Student: The target is a YgjP-like metallopeptidase domain-containing protein from the Terrabacteria group.

Its sequence: MEKHSITYNRKTIEFELYRKKVKNINLNVRPDLSIVVSANENVPLEFILNFVKDKAPWILKNISYFKNVQSENTIKKDYVSGESFKYLGKQYRLKVEEVNEREYEGVKYFQGFIYLYVKDKNNYSRKERLLNDWFREKAKLNFKESLDRVYKVIEKYGIKKPDIQIRTMKARWGSCIRDKNIIILNYELIKAPKFCIDYVVLHELIHFKYKNHDADFYAFLTALMPDWKQRKEILDEEVVREL

The starting 66-residue minibinder: MAELYAMLRYIKSELKEAGFSDEEIRRSLLEFIKELRENPDGFDGGAKEMMFEFIDEAIRRYRERQ

The predicted pose of the binder on its target:
Amino acid sequence: MEKHSITYNRKTIEFELYRKKVKNINLNVRPDLSIVVSANENVPLEFILNFVKDKAPWILKNISYFKNVQSENTIKKDYVSGESFKYLGKQYRLKVEEVNEREYEGVKYFQGFIYLYVKDKNNYSRKERLLNDWFREKAKLNFKESLDRVYKVIEKYGIKKPDIQIRTMKARWGSCIRDKNIIILNYELIKAPKFCIDYVVLHELIHFKYKNHDADFYAFLTALMPDWKQRKEILDEEVVREL
Amino acid sequence: MAELYAMLRYIKSELKEAGFSDEEIRRSLLEFIKELRENPDGFDGGAKEMMFEFIDEAIRRYRERQ
């Protein structure tokens, strides 16, 4: 590993150079702001320096992006009484209650509140795990119910009822794995109203018939769920509102 | 969804510095979400490049209207 730098617009860009048996120069900007270049042993250093200089505007944009991500924490919950959690399109207040050593810990929904029963109100990790487990079980239930409802609408078109997998997805509400007869649904979808969940499920089911988002896909979707645009807008607006 | 939120926060930050109003930012964020979901390659590693291009174009059009 060698350390080198270049200058661009009065800024010094430092990078780590690794000599490898590769055909092409590879440049990667890591989330920790480090810059890594891989190149064949035969590539002159001068050529690599010019390559990095040519990529400098792109490098600086990526550094700016990652700095922004580092300064902006993801939304964190404290798991305290009065805190709000979204579930099936509605906000519910958390009530954290301490139980004695002989009582069971758990989560219970009752009359518009989510009750979190823990032996130690200060145990953040335990509170987080209990509540996440509860939401995960609710996602399993509600996504299966959504599939059952939606499949009735589409079964006559020769689509096999798929299995559901639940994942934390980076930028999608769902995906379709055609060759395994699986739809993947984003864990975060449990926050959305049931009719929005139905839209996502239907969207992924249609991919068993129409691979691409072309006119035939949307014509079929519109025929089966005429208000799908409004449901999609609600999902997108909630994402923007939570920023 | 963490990656989507990171991109949206970045777009919001950049447009705010360029002088966009809160309503203009909201509409731009919704437009980016629409473009990202309509692009089959957007989720396979090209989303950040789409974001950079989206920001540049949005700012260019905004400045032309001034």

How does it sit?

Tutor: All structures and binding outcomes here come from computation, not measurement. The binder's first four residues make backbone hydrogen bonds with target Lys170, in a loop. Binder helix 2 lies against target Asp236 and Val240, while helices 1 and 3 meet around target Tyr65. This design is our first reference, the best so far, on which variants are built and judged.

Student: What do the binder replacements Glu3→Leu/Tyr10→His/Phe43→Tyr do?

Tutor: They bring a large predicted loss, with no reliable placement on the target. Binder Tyr10 normally hydrogen-bonds to target Ser64 and rests against Tyr65 and Asn68. The shorter histidine may fit poorly there, but its effect cannot be separated from the others.

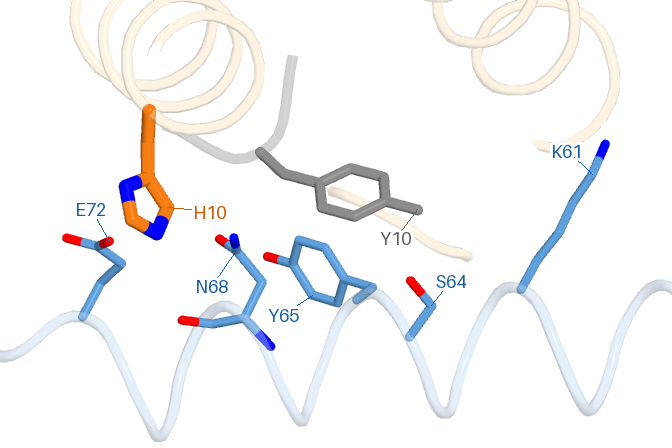
Tyr10→His overlaid on the reference pose near target Ser64, Tyr65 and Asn68, with the old side chain gray, the new orange and target residues blue. In every panel, a dashed line is a polar contact in that particular model; a bond that most other predictions lack is treated as absent in the text.

Student: And Glu49→Asp/Asp56→Ile?

Tutor: Predicted affinity falls sharply, and the pose becomes uncertain. In the reference, binder Glu49 hydrogen-bonds to target Trp58, and binder Asp56 forms a salt bridge with target Lys61. Aspartate preserves the first acid group, whereas isoleucine cannot pair with lysine, a plausible cost.

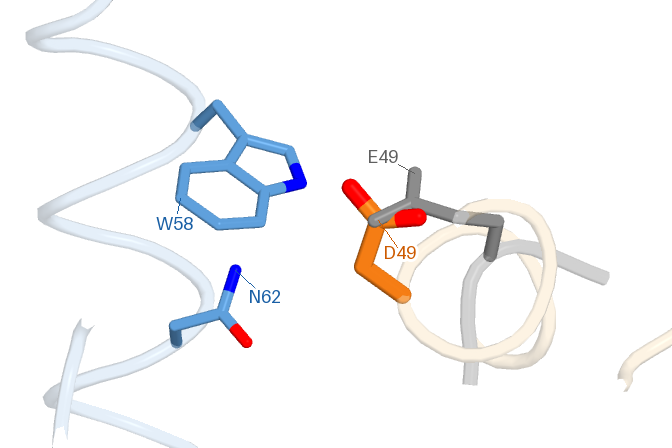
Glu49→Asp overlaid on the reference pose, with target Trp58 and Asn62.

Student: How about Glu3→Leu/Tyr5→Arg?

Tutor: This pair is predicted to boost binding and becomes the reference. Binder Arg5 trades tyrosine's contacts with target Val239 and Leu243 for salt bridges to Glu188 and Glu242. These acids probably suit a positive side chain, despite target Lys191 nearby. Binder Leu3 loses a backbone hydrogen bond to target Lys170 but reaches Tyr65, so either replacement could contribute.

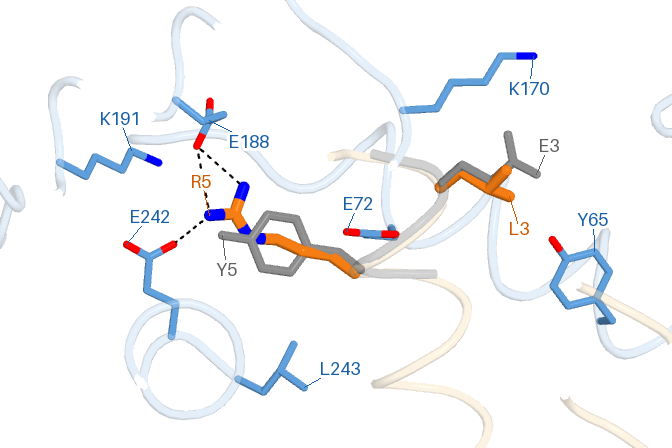
Tyr5→Arg/Glu3→Leu, with target Tyr65, Lys170, Glu188 and Glu242.

Student: What happens with Lys34→Arg/Phe43→Tyr/Met50→Phe?

Tutor: Predicted binding is essentially unchanged, so the reference stays. Binder positions 34 and 50 make no lasting target contact before or after, and either ring at 43 rests on target Ala171. That may explain the tolerance.

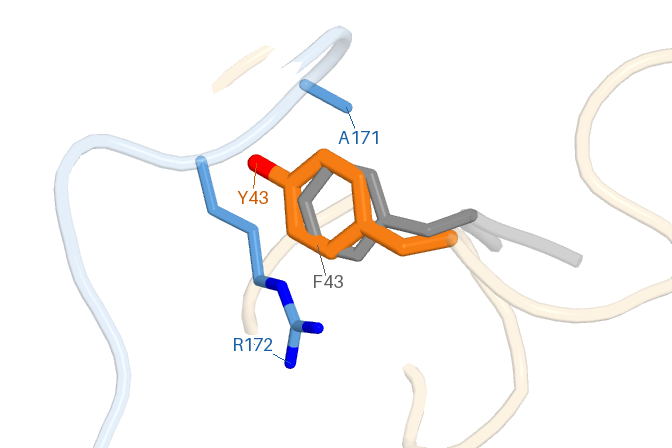
Phe43→Tyr beside target Ala171 and Arg172.

Student: What about Ala2→Gln/Leu3→Tyr/Arg5→Asn?

Tutor: The predicted effect is strongly negative, leaving no dependable pose. Short, neutral asparagine cannot reproduce binder Arg5's salt bridges. The larger residues at binder positions 2 and 3 might also crowd the target loop around Lys170.

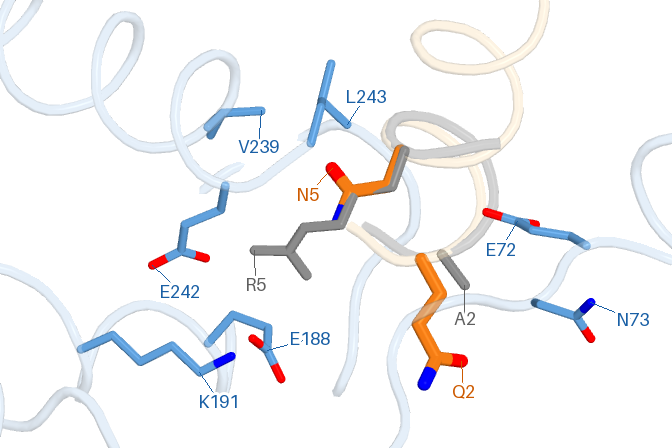
Arg5→Asn/Ala2→Gln, with target Glu72, Asn73, Glu188 and Glu242.

Student: And Pro40→Leu/Phe52→Trp?

Tutor: Predicted binding is greatly reduced, and the binder's placement is unclear. Binder Phe52 lies against target Lys61 and Asn62, where tryptophan may be too bulky. Binder Pro40 only grazes target Arg172, though its rigidity could help shape the binder's loop.

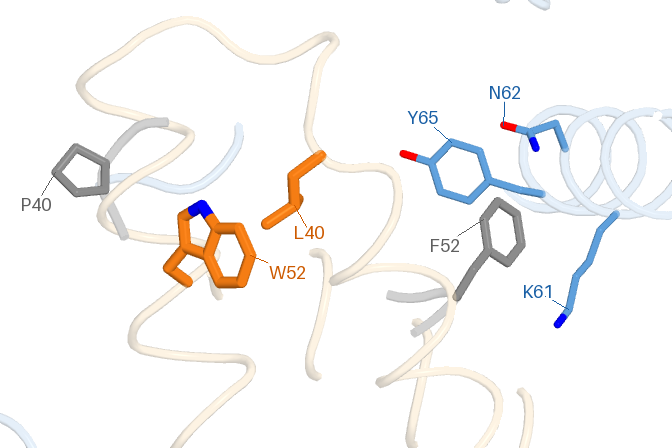
Phe52→Trp/Pro40→Leu overlaid on the reference pose, with target Lys61, Asn62 and Tyr65.

Student: How does Leu30→Arg/Lys48→Thr/Glu49→Leu fare?

Tutor: It gives a large predicted loss, without a trustworthy pose. Binder Leu30 covers target Asp236, Glu237 and Val240, and arginine may spoil that fit despite the nearby acids. Threonine is probably too short to replace binder Lys48, which hydrogen-bonds to target Asn62 and lies along Tyr65. Binder Glu49 has no persistent contact in this reference.

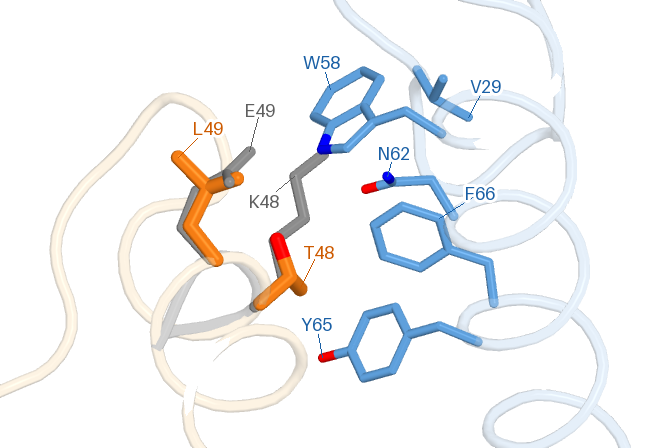
Lys48→Thr/Glu49→Leu overlaid on the reference pose, with target Trp58, Asn62 and Tyr65.

Student: What of Ala2→Phe/Arg5→Lys/Met7→Val?

Tutor: Predicted affinity falls steeply, and no clear pose emerges. Lysine keeps binder Arg5's charge, but lacks its broad hydrogen-bonding group. Valine favors helices less than binder Met7 and may not reach target Tyr65, while phenylalanine adds bulk near target Lys170. Any of these could matter.

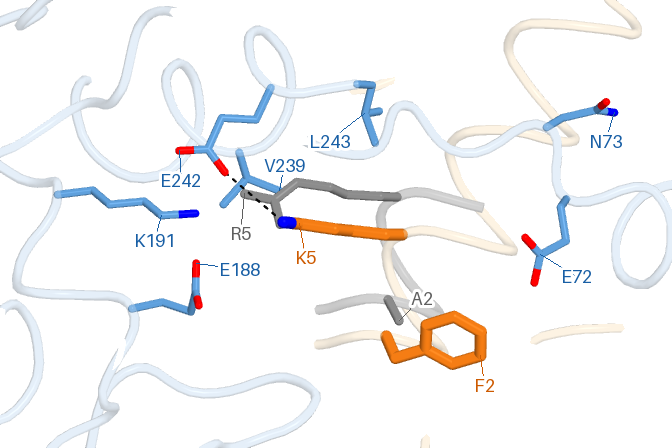
Arg5→Lys/Ala2→Phe, with target Glu72, Asn73, Glu188 and Glu242.

Student: And Arg26→Met/Leu29→Phe/Arg37→Lys?

Tutor: This variant is predicted to diminish binding greatly, with its placement unresolved. Binder Arg37 pairs with target Asp236, touches Trp173 and hydrogen-bonds to the Ala171 backbone, a combination lysine may not manage. Phenylalanine could also overfill binder Leu29's place against target Val240. Binder Arg26 makes only marginal contact.

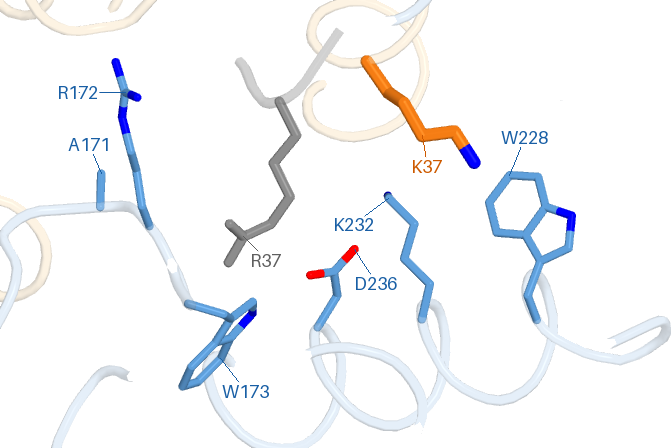
Arg37→Lys overlaid on the reference pose, with target Ala171, Trp173 and Asp236.

Student: What does Leu3→Asp/Arg37→Asp/Phe52→Glu do?

Tutor: The predicted effect is heavily negative. Binder Asp37 gains a salt bridge to target Lys232, but faces the like charge of Asp236, arginine's former partner. Binder Asp3 loses leucine's packing against target Tyr65, and binder Glu52 keeps contact with target Lys61 but not Asn62. The new charge pair apparently cannot offset repulsion and lost packing.

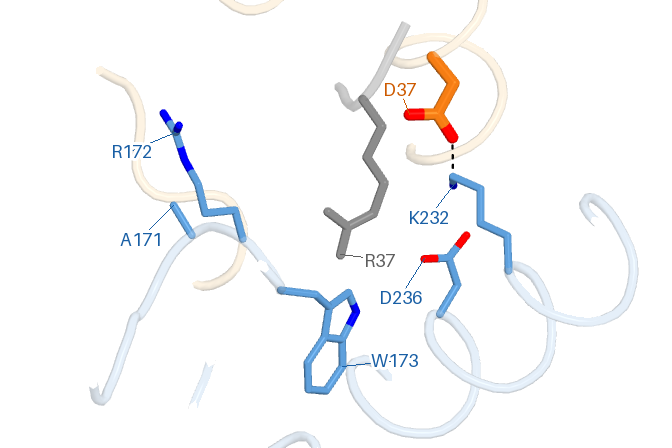
Arg37→Asp, with target Trp173, Lys232 and Asp236.

Student: How about Leu4→His/Leu29→His/Lys48→Gly?

Tutor: There is a large predicted loss and no credible pose. The binder's two leucines meet target Ala171, Val239 and Val240, nonpolar partners that probably suit histidine poorly. Glycine removes the side chain that reaches target Asn62 and Tyr65, and may loosen binder helix 3.

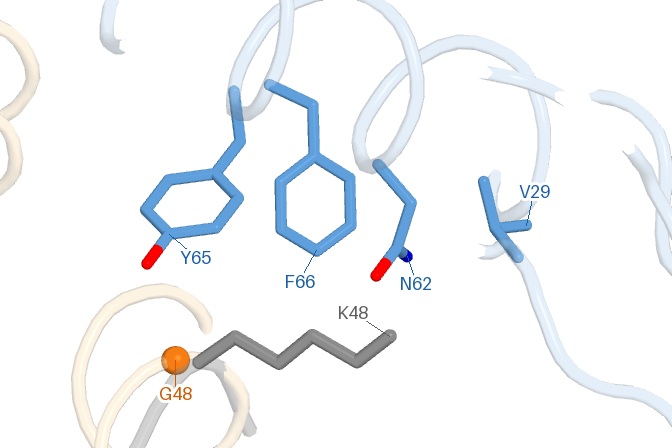
Lys48→Gly overlaid on the reference pose, with target Asn62, Tyr65 and Phe66.

Student: And Arg5→Leu/Lys12→Ala/Ile33→Glu?

Tutor: Predicted binding is severely reduced, leaving the arrangement in doubt. The replacements remove the groups behind binder Arg5's salt bridges and binder Lys12's hydrogen bond to the target Leu243 backbone. They also put an acid where binder Ile33 touches target Asp236, which likely invites repulsion.

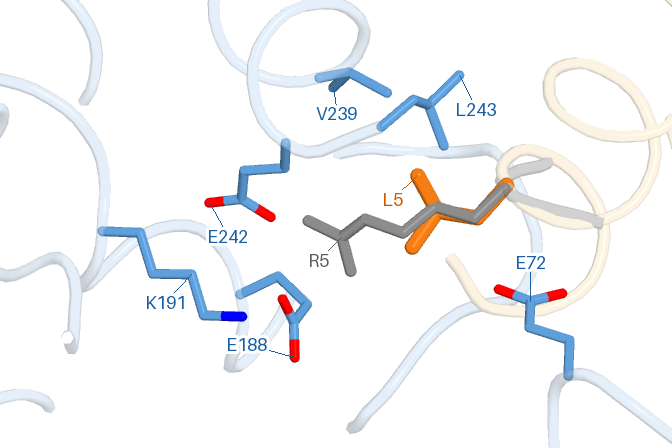
Arg5→Leu overlaid on the reference pose, with target Glu188, Glu242 and Leu243.

Student: What happens with Ala2→Ser/Met7→Leu/Asp41→Leu?

Tutor: Predicted affinity rises, and all three enter the reference. Binder Ser2 and Leu3 gain backbone hydrogen bonds to target Lys170, while binder Met1 loses its own and gains one to target Glu188. Binder Leu7 retains contact with target Tyr65, and binder position 41 stays off the interface. The start of helix 1 may be better seated, even though binder Arg5 loses its bridge to target Glu242. No single replacement can take the credit.

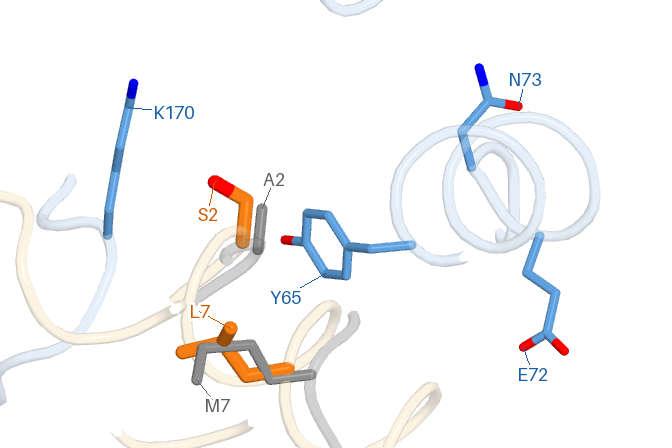
Ala2→Ser/Met7→Leu, with target Tyr65, Glu72, Asn73 and Lys170.

Student: What about Ala6→Arg/Tyr10→Arg/Leu30→Phe?

Tutor: These are predicted to diminish binding sharply, with no settled pose. Binder Tyr10 gives up the ring and hydroxyl that engage target Ser64, Tyr65 and Asn68. Larger side chains at binder positions 6 and 30 may also crowd target Val69 and Val240, respectively.

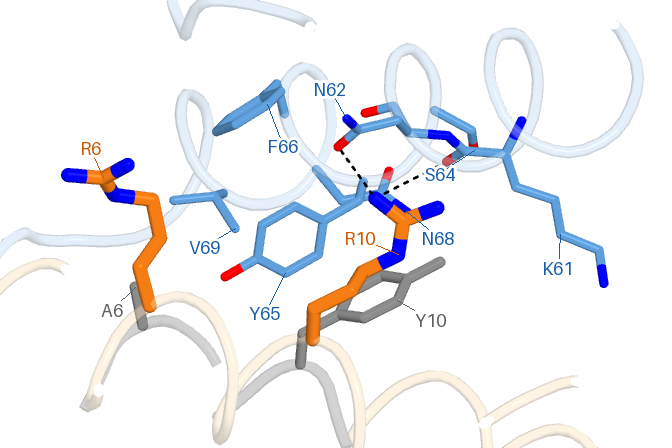
Tyr10→Arg/Ala6→Arg, with target Ser64, Tyr65, Asn68 and Val69.

Student: And Leu4→Ile/Tyr10→Phe/Lys48→Phe?

Tutor: The predicted loss is large, and the binder shifts position. Binder positions 4, 10 and 48 lose their hydrogen bonds to target Lys170, Ser64 and Asn62, respectively. Binder Phe48 finds new packing against target Val29, Trp58 and Phe66, which suggests that fresh nonpolar contacts do not make up for the bonds orienting the binder.

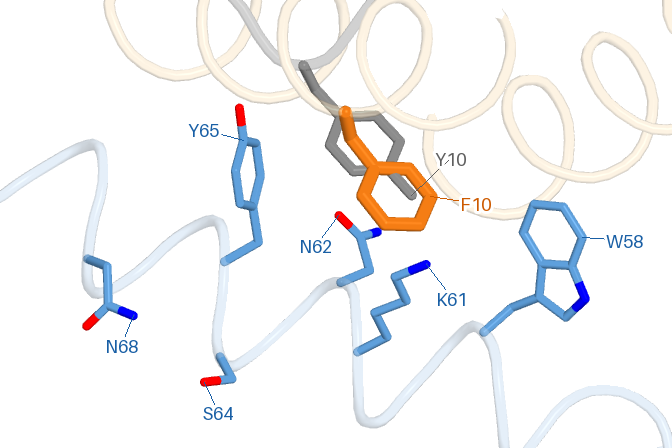
Tyr10→Phe, with target Lys61, Asn62, Ser64 and Tyr65.

Student: How does Gly42→Asp/Lys48→Arg/Glu49→Asp fare?

Tutor: Predicted binding is improved, making this the reference. Binder Arg48 keeps the hydrogen bond to target Asn62 and contact with Tyr65, and also reaches Phe66. Binder Asp49 still hydrogen-bonds to target Trp58, though its packing there is lost. Binder Asp42 has no stable contact, but nearby Asp44 gains a salt bridge to target Lys170 as binder Phe43 leaves that loop. The contributions remain inseparable. Since Glu49→Asp is tolerated here, Asp56→Ile looks the likelier cause of their earlier joint loss.

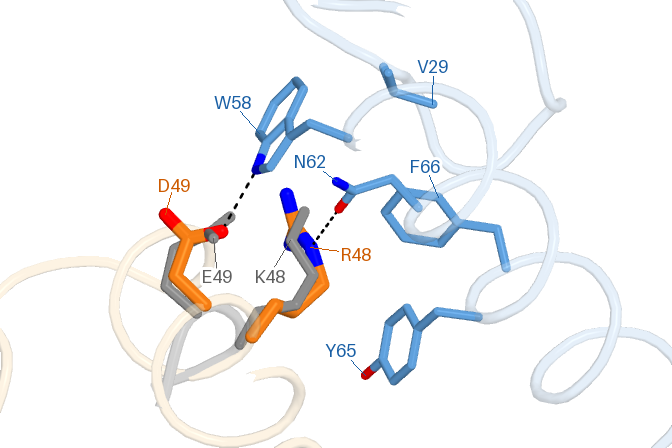
Lys48→Arg/Glu49→Asp, with target Trp58, Asn62, Tyr65 and Phe66.

Student: Which design is best overall?

Tutor: This one, with a large predicted gain over the start. It carries Ala2→Ser/Glu3→Leu/Tyr5→Arg/Met7→Leu/Asp41→Leu/Gly42→Asp/Lys48→Arg/Glu49→Asp.

Its sequence: MSLLRALLRYIKSELKEAGFSDEEIRRSLLEFIKELRENPLDFDGGARDMMFEFIDEAIRRYRERQ

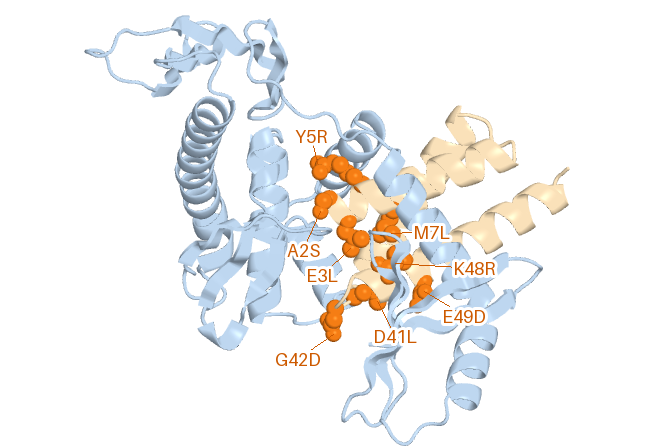
The final complex, with the target pale blue, the binder pale orange and side chains that differ from the start as orange spheres.

Student: So what does this target want from a binder?

Tutor: The predictions favor binder residues 1 to 4 bonding through their backbone to the target's Met169 and Lys170, with arginine at binder position 5 facing target Glu188. Around target Tyr65, they favor leucine at binder position 7, tyrosine at 10, phenylalanine at 52 and a long hydrogen-bond donor such as arginine at 48. Acids at binder positions 44, 49 and 56 complement target Lys170, Trp58 and Lys61. Along target Asp236 to Val240, they favor aliphatic side chains at binder positions 29, 30 and 33, plus arginine at 37.

They disfavor acids facing target Asp236, bulkier rings at binder positions 29, 30 and 52, and loss of the hydrogen-bonding groups at 10 and 48. Because the replacements come in groups, each of these preferences remains an inference.